Target, a STAS/SEC14 domain-containing protein from Maribacter sp.: MSIAIKHKVFKDFLRVEFKGKRTPGEELEEGIAAWKQVADMARNTNLNRIMVVSRVKGRLPAESAFNITQSLDIIGWQVDFIIAGVVPDKIAFTNLSIFETIMQNLGYEGKIFEQEGDAKKWLLSI

Starting nanobody: QVQLQESGGGLVQAGGSLRLSCAASGSIDEIVIAGWYRQAPGKQREFVAISYGGITDYAGSVKGRFTISRDNAKNTVYLQMNSLEPEDTAVYYCNVLANRRFYWGQGTQVTVSA

In silico complex, binder last:
């Protein structure tokens, strides 16, 4: 797996950080695997508020995002999960904003941010 | 129930053009995301084009030759295919996000003769 995942459990939320570089041609499989780990961590810690900080290098093709979100049952993403995505890199932020659009249109609570402080404030206020 | 119906496929000579249509029937809200995929015999399904939020993107092999568009009033998605090559021969499928779920069409055959 070319994406490293670290986590920290806080009282009210789970913080997950992605680092590394996407493998061209494997973005779908890597994405499904990474998000399945996040869902597993949220269940194992009994937390439904999740912050994901993405420092992953490499563009995620829009079709991979579209296909990853068609695999939410395999990922195990629960309807009560609330996710704040933090994408500090501006180009990556624009690239990953399709996830926010898809998830909100599927009825999930989620939003992406450039700044971790803004994401935390939103995540804990909702 | 929503169903997607592709049309406009067929046999065309290399260098020719086709326009595929994908019409959504039934009770459908706004199409949020639309895409086209294709599958040639013995190959895995591959991405062709996607449209979302006023943005379009294409597979490198079709960029500049294919154009995705849609008519939201008719709940219809289009793929204009110009300068067709024998390598474009495949079954073409549309895929949409609407009604808070994903739908796939049944596919339409495109055959490009040399």

The site was a mostly helical surface of the target, with a hydrophobic patch (Ala62, Phe66, Ile98, Ile102, Leu106) bordered by Arg59, Glu63, Asn67, Thr69, Gln70 and Asn105. The nanobody met it with all three CDRs and part of its framework. Numbering is sequential along each chain, with no antibody scheme. Every structure and binding outcome here is a prediction, with no affinity measurement behind it.

The first variant, Leu97Ile in CDR3, had lower predicted affinity than the starting design. Leucine had rested against the target's Ile102 and Leu106, whereas isoleucine kept Leu106 but traded Ile102 for Phe66. Neighbouring contacts shifted too, and the binder's Trp104 lost its hydrogen bond to target Gln70. Branching nearer the backbone probably fitted this spot less well.

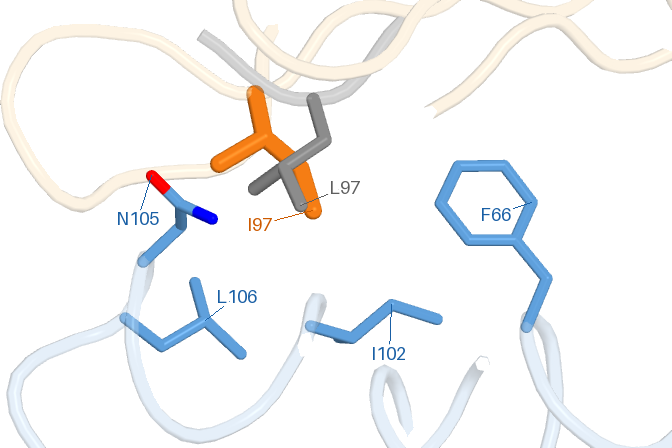
Leu97Ile beside Phe66, Ile102, Asn105 and Leu106, with the old side chain in gray, the new one in orange and target residues in blue. Each close-up shows one of several predicted models, with close polar atoms joined by dashes; the description keeps to bonds found in a majority of the models.

Tyr52Phe, in CDR2, reduced predicted binding. Tyrosine had lain against the target's Ala62 and Ile98, while phenylalanine touched Ile98 and Thr101. The hydroxyl had no identified hydrogen bond, but it may have helped position the ring over Ala62.

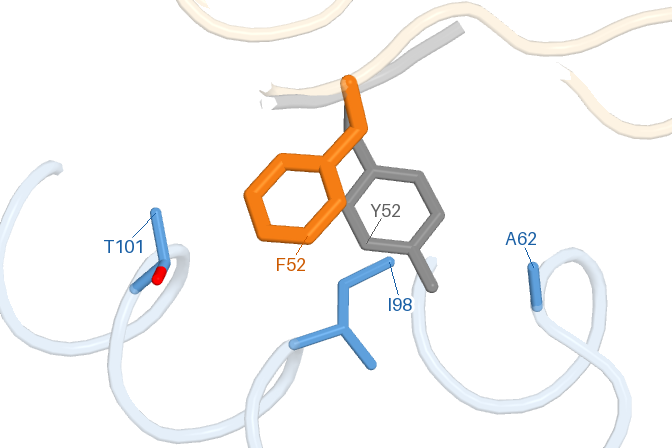
Tyr52Phe with target residues Ala62, Ile98 and Thr101.

Ile55Gly, also in CDR2, gave a predicted gain and became the current lead. Neither residue made lasting contact with the target, so the contacts did not explain it. Glycine may have let the loop turn more comfortably.

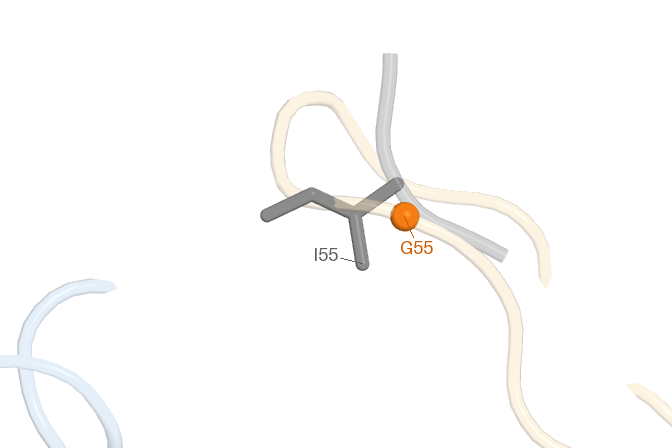
Ile55Gly, with no target residue near enough to draw.

With Phe102Leu in CDR3, computed binding went down sharply from the current lead. The phenylalanine ring had spanned the target's Phe66, Thr69, Gln70 and Leu106, and with leucine no reliable bound arrangement emerged. A smaller, non-aromatic side chain presumably could not cover that surface.

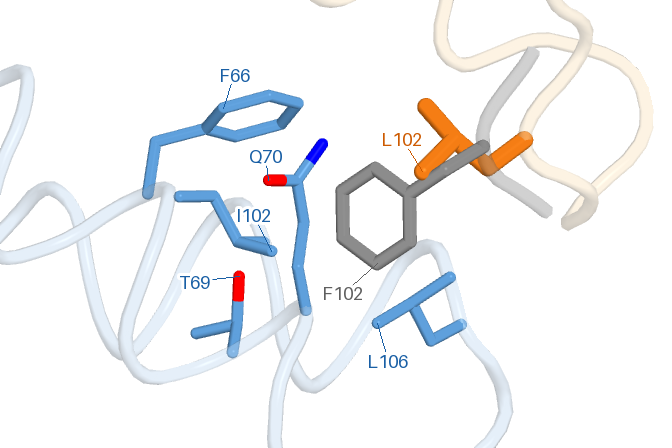
Phe102Leu with target residues Phe66, Thr69, Gln70, Ile102 and Leu106.

Glu30Arg and Ile33Val came together in CDR1, and the modelled interface improved, so both were carried forward. Glutamate had made no persistent contact, whereas arginine hydrogen-bonded to the target's Asn105. Valine kept isoleucine's contacts with target Phe66 and Ile102 but no longer reached Ile98. The new hydrogen bond was a plausible contributor, though neither mutation was tested alone.

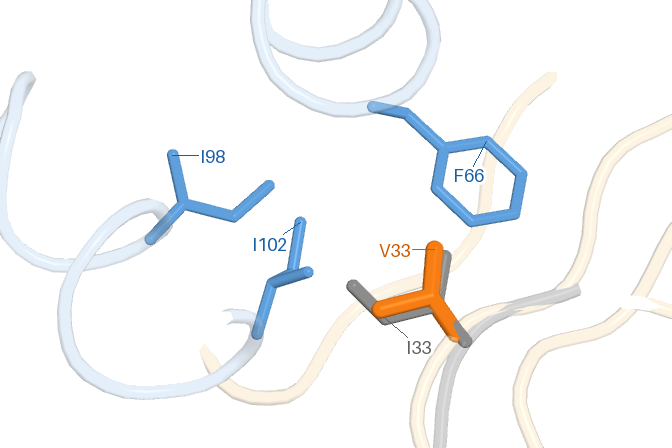
Ile33Val with target residues Phe66, Ile98 and Ile102.

Predicted affinity was lower for Asn95Ser in CDR3. Asparagine had both leaned on the target's Phe66 and hydrogen-bonded to Gln70, and the shorter serine kept only Phe66. The binder's Trp104 picked up a hydrogen bond to Gln70, which apparently did not compensate.

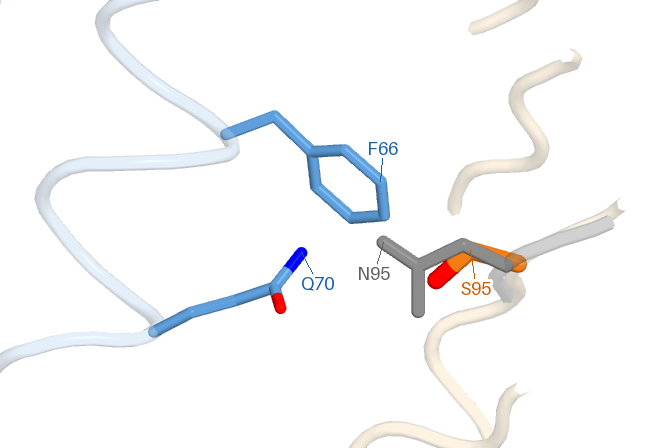
Asn95Ser with target residues Phe66 and Gln70.

Ile50Thr in CDR2 brought a large predicted loss. In the current lead, isoleucine nestled against the target's Ala62, Glu63 and Phe66, but the threonine variant could not be placed with confidence. Shrinking the side chain and introducing a hydroxyl likely spoiled a close nonpolar fit.

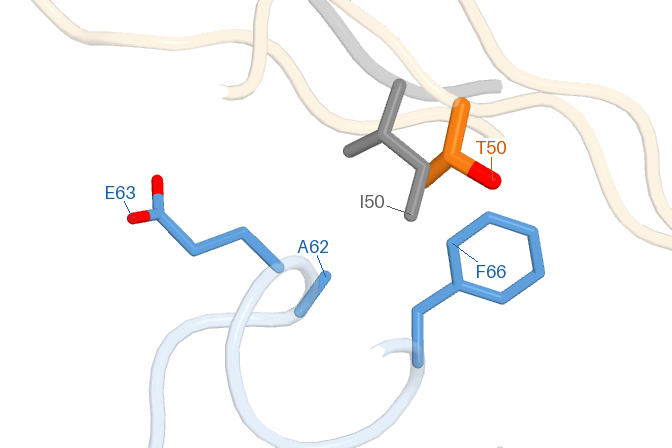
Ile50Thr with target residues Ala62, Glu63 and Phe66.

For Phe102Lys, predicted binding was greatly reduced. The model again failed to settle on a complex, so there were no new contacts to inspect. A flexible, charged chain was probably a poor substitute for a flat ring beside the target's Phe66 and Leu106.

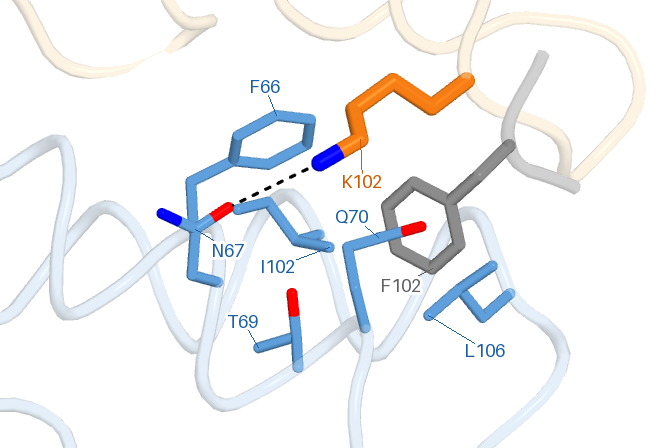
Phe102Lys with target residues Phe66, Asn67, Thr69, Gln70, Ile102 and Leu106.

Computed binding went up with Asp57Glu in CDR2, making this variant the current lead. Aspartate had formed a salt bridge with the target's Arg59 but sat close to the similarly charged Glu63. Glutamate kept the salt bridge without that close approach, and it also touched Ala62 and hydrogen-bonded to its backbone. The extra methylene seemed to put the same charge in a better place.

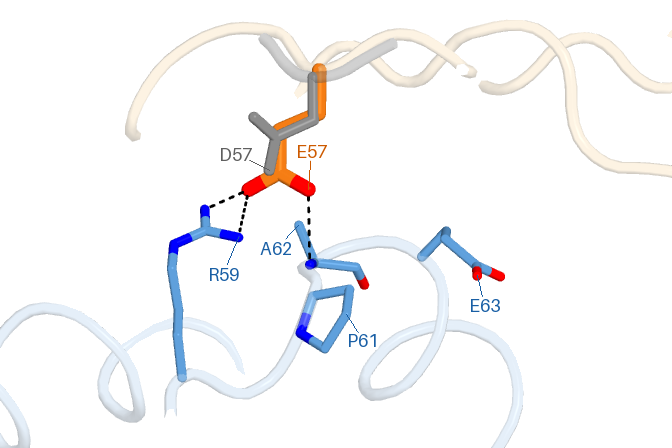
Asp57Glu with target residues Arg59, Pro61, Ala62 and Glu63.

The modelled interface deteriorated badly with Leu97Lys. The nanobody bound in a different orientation, where lysine only grazed the target's Gln104 and leucine's contacts with Ile102 and Leu106 were gone. Burying a charge against that hydrophobic pair would probably have been costly.

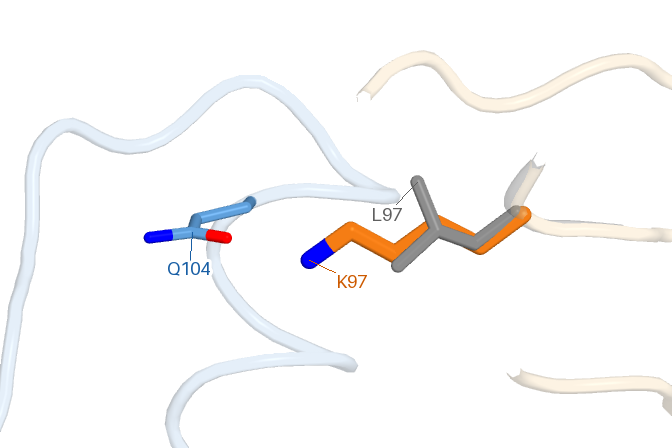
Leu97Lys near target Gln104, with the previous binder superimposed on the new pose.

Glu57His gave much lower predicted affinity. Histidine still touched the target's Ala62, but it lost both the Arg59 salt bridge and the backbone hydrogen bond. The binder's Val33 and Ile50 also lost contacts, while its Tyr37 and Phe102 gained some. Since both acids had paired with Arg59, the missing negative charge was a likely cause.

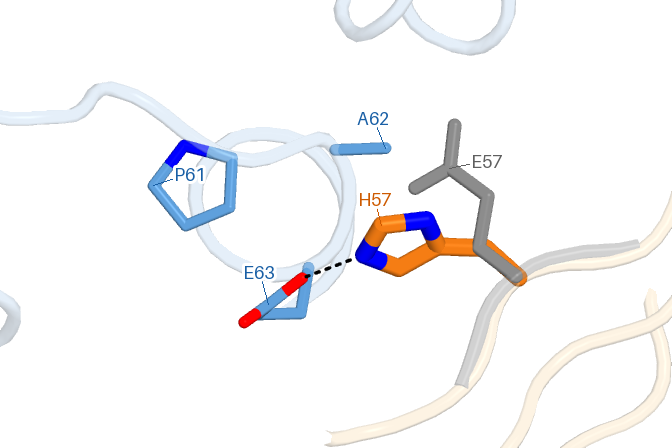
Glu57His with target residues Pro61, Ala62 and Glu63, the previous binder overlaid on the new pose.

A large predicted loss followed Tyr52Lys. Lysine touched the same target residues as tyrosine, Ala62 and Ile98, and elsewhere the binder's Ile50 slipped off Glu63, so the contacts explained little of the drop. Lysine may have covered the surface less fully, or brought a positive charge too near target Arg59.

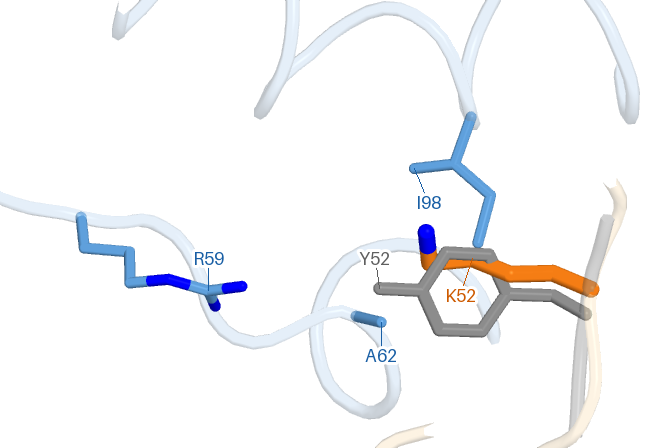
Tyr52Lys with target residues Arg59, Ala62 and Ile98.

Leu97Tyr sent computed binding steeply down and yielded no dependable model of the complex. The ring may have been too bulky for leucine's place against the target's Ile102 and Leu106. Together with isoleucine and lysine, this suggested that both shape and nonpolar character mattered here.

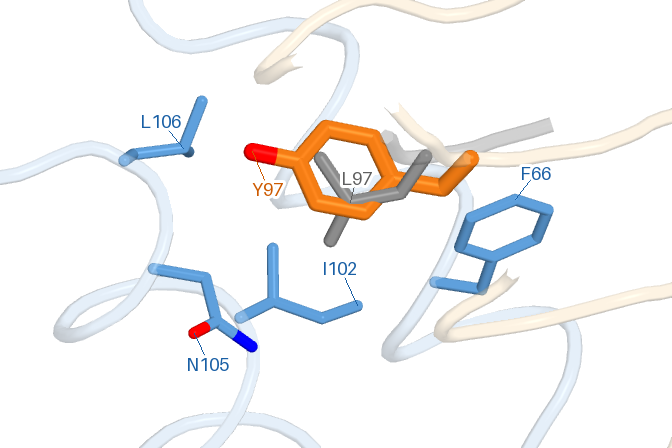
Leu97Tyr with target residues Phe66, Ile102, Asn105 and Leu106.

Predicted binding was strongly reduced by Asn95Phe. Like serine, phenylalanine kept contact with the target's Phe66 but lost the hydrogen bond to Gln70. Its bulk also seemed to shift the interface: the binder's Val33 left target Phe66 and Ile102, and its Ile50 left Ala62, although its Tyr37, Leu97 and Phe102 found new contacts.

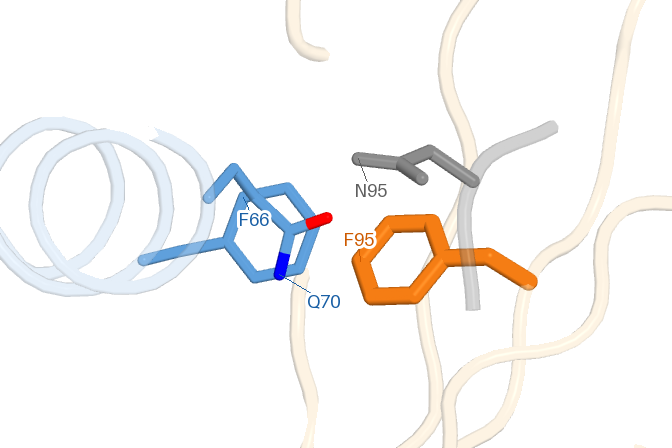
Asn95Phe with target residues Phe66 and Gln70.

Phe102Trp caused the modelled interface to deteriorate markedly. Tryptophan retained the target's Phe66 and Gln70 but lost Thr69 and Leu106. The binder's Tyr37 gained a contact with Phe66, while its Ile50 and Tyr52 both came away from Ala62. The larger ring probably unseated the nanobody, so being aromatic did not appear to be enough.

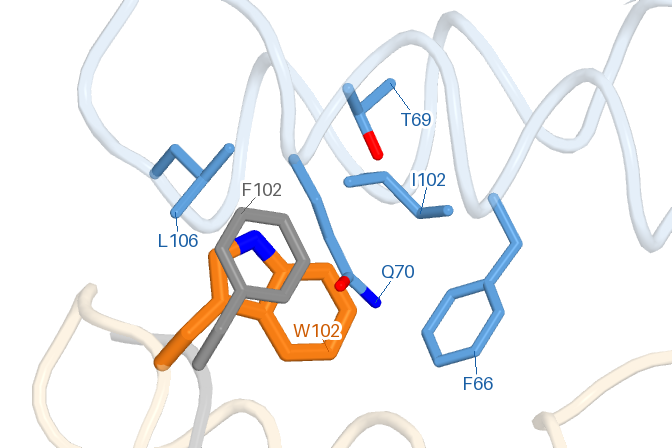
Phe102Trp with target residues Phe66, Thr69, Gln70, Ile102 and Leu106.

Ile28Val in CDR1, combined with Gly55Thr in CDR2, produced a predicted loss. Neither position held a stable contact with the target before or after. A preference for glycine over branched residues at 55 would fit the earlier result there, but the two mutations could not be separated.

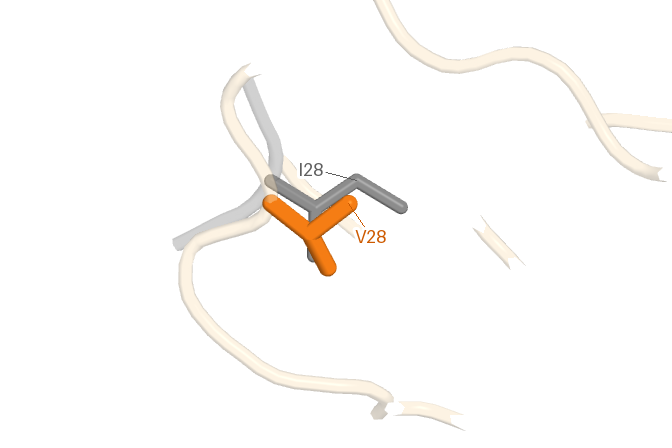
Ile28Val, with no target residue close enough to show.

The best design overall was the lead established by Asp57Glu, which also carried Glu30Arg, Ile33Val and Ile55Gly. Its predicted affinity was much higher than the starting nanobody's, and its interface was modelled with confidence.

Final nanobody: QVQLQESGGGLVQAGGSLRLSCAASGSIDRIVVAGWYRQAPGKQREFVAISYGGGTEYAGSVKGRFTISRDNAKNTVYLQMNSLEPEDTAVYYCNVLANRRFYWGQGTQVTVSA

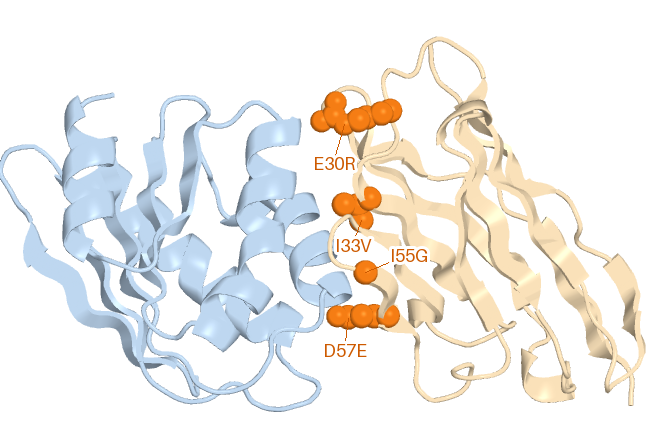
The final complex, with the target in pale blue, the nanobody in pale orange and side chains that differ from the start as orange spheres.

Against this target, the predictions favored closely fitted side chains over the hydrophobic patch. On the binder, that meant phenylalanine at 102 across the target's Phe66 and Leu106, leucine at 97 against Ile102 and Leu106, isoleucine at 50 against Ala62 and Phe66, and tyrosine at 52 against Ala62 and Ile98. Around that core, they favored polar groups of the right reach: asparagine at 95 for the target's Gln70, and an acid at 57, preferably glutamate, for Arg59. Glycine was preferred at 55, away from the target, while Arg30 and Val33 were supported only as a pair. They disfavored lysine at 52, 97 or 102, threonine at 50, bulkier rings at 95, 97 or 102, and loss of the negative charge at 57. Even conservative swaps at 52 and 97 lowered predicted affinity.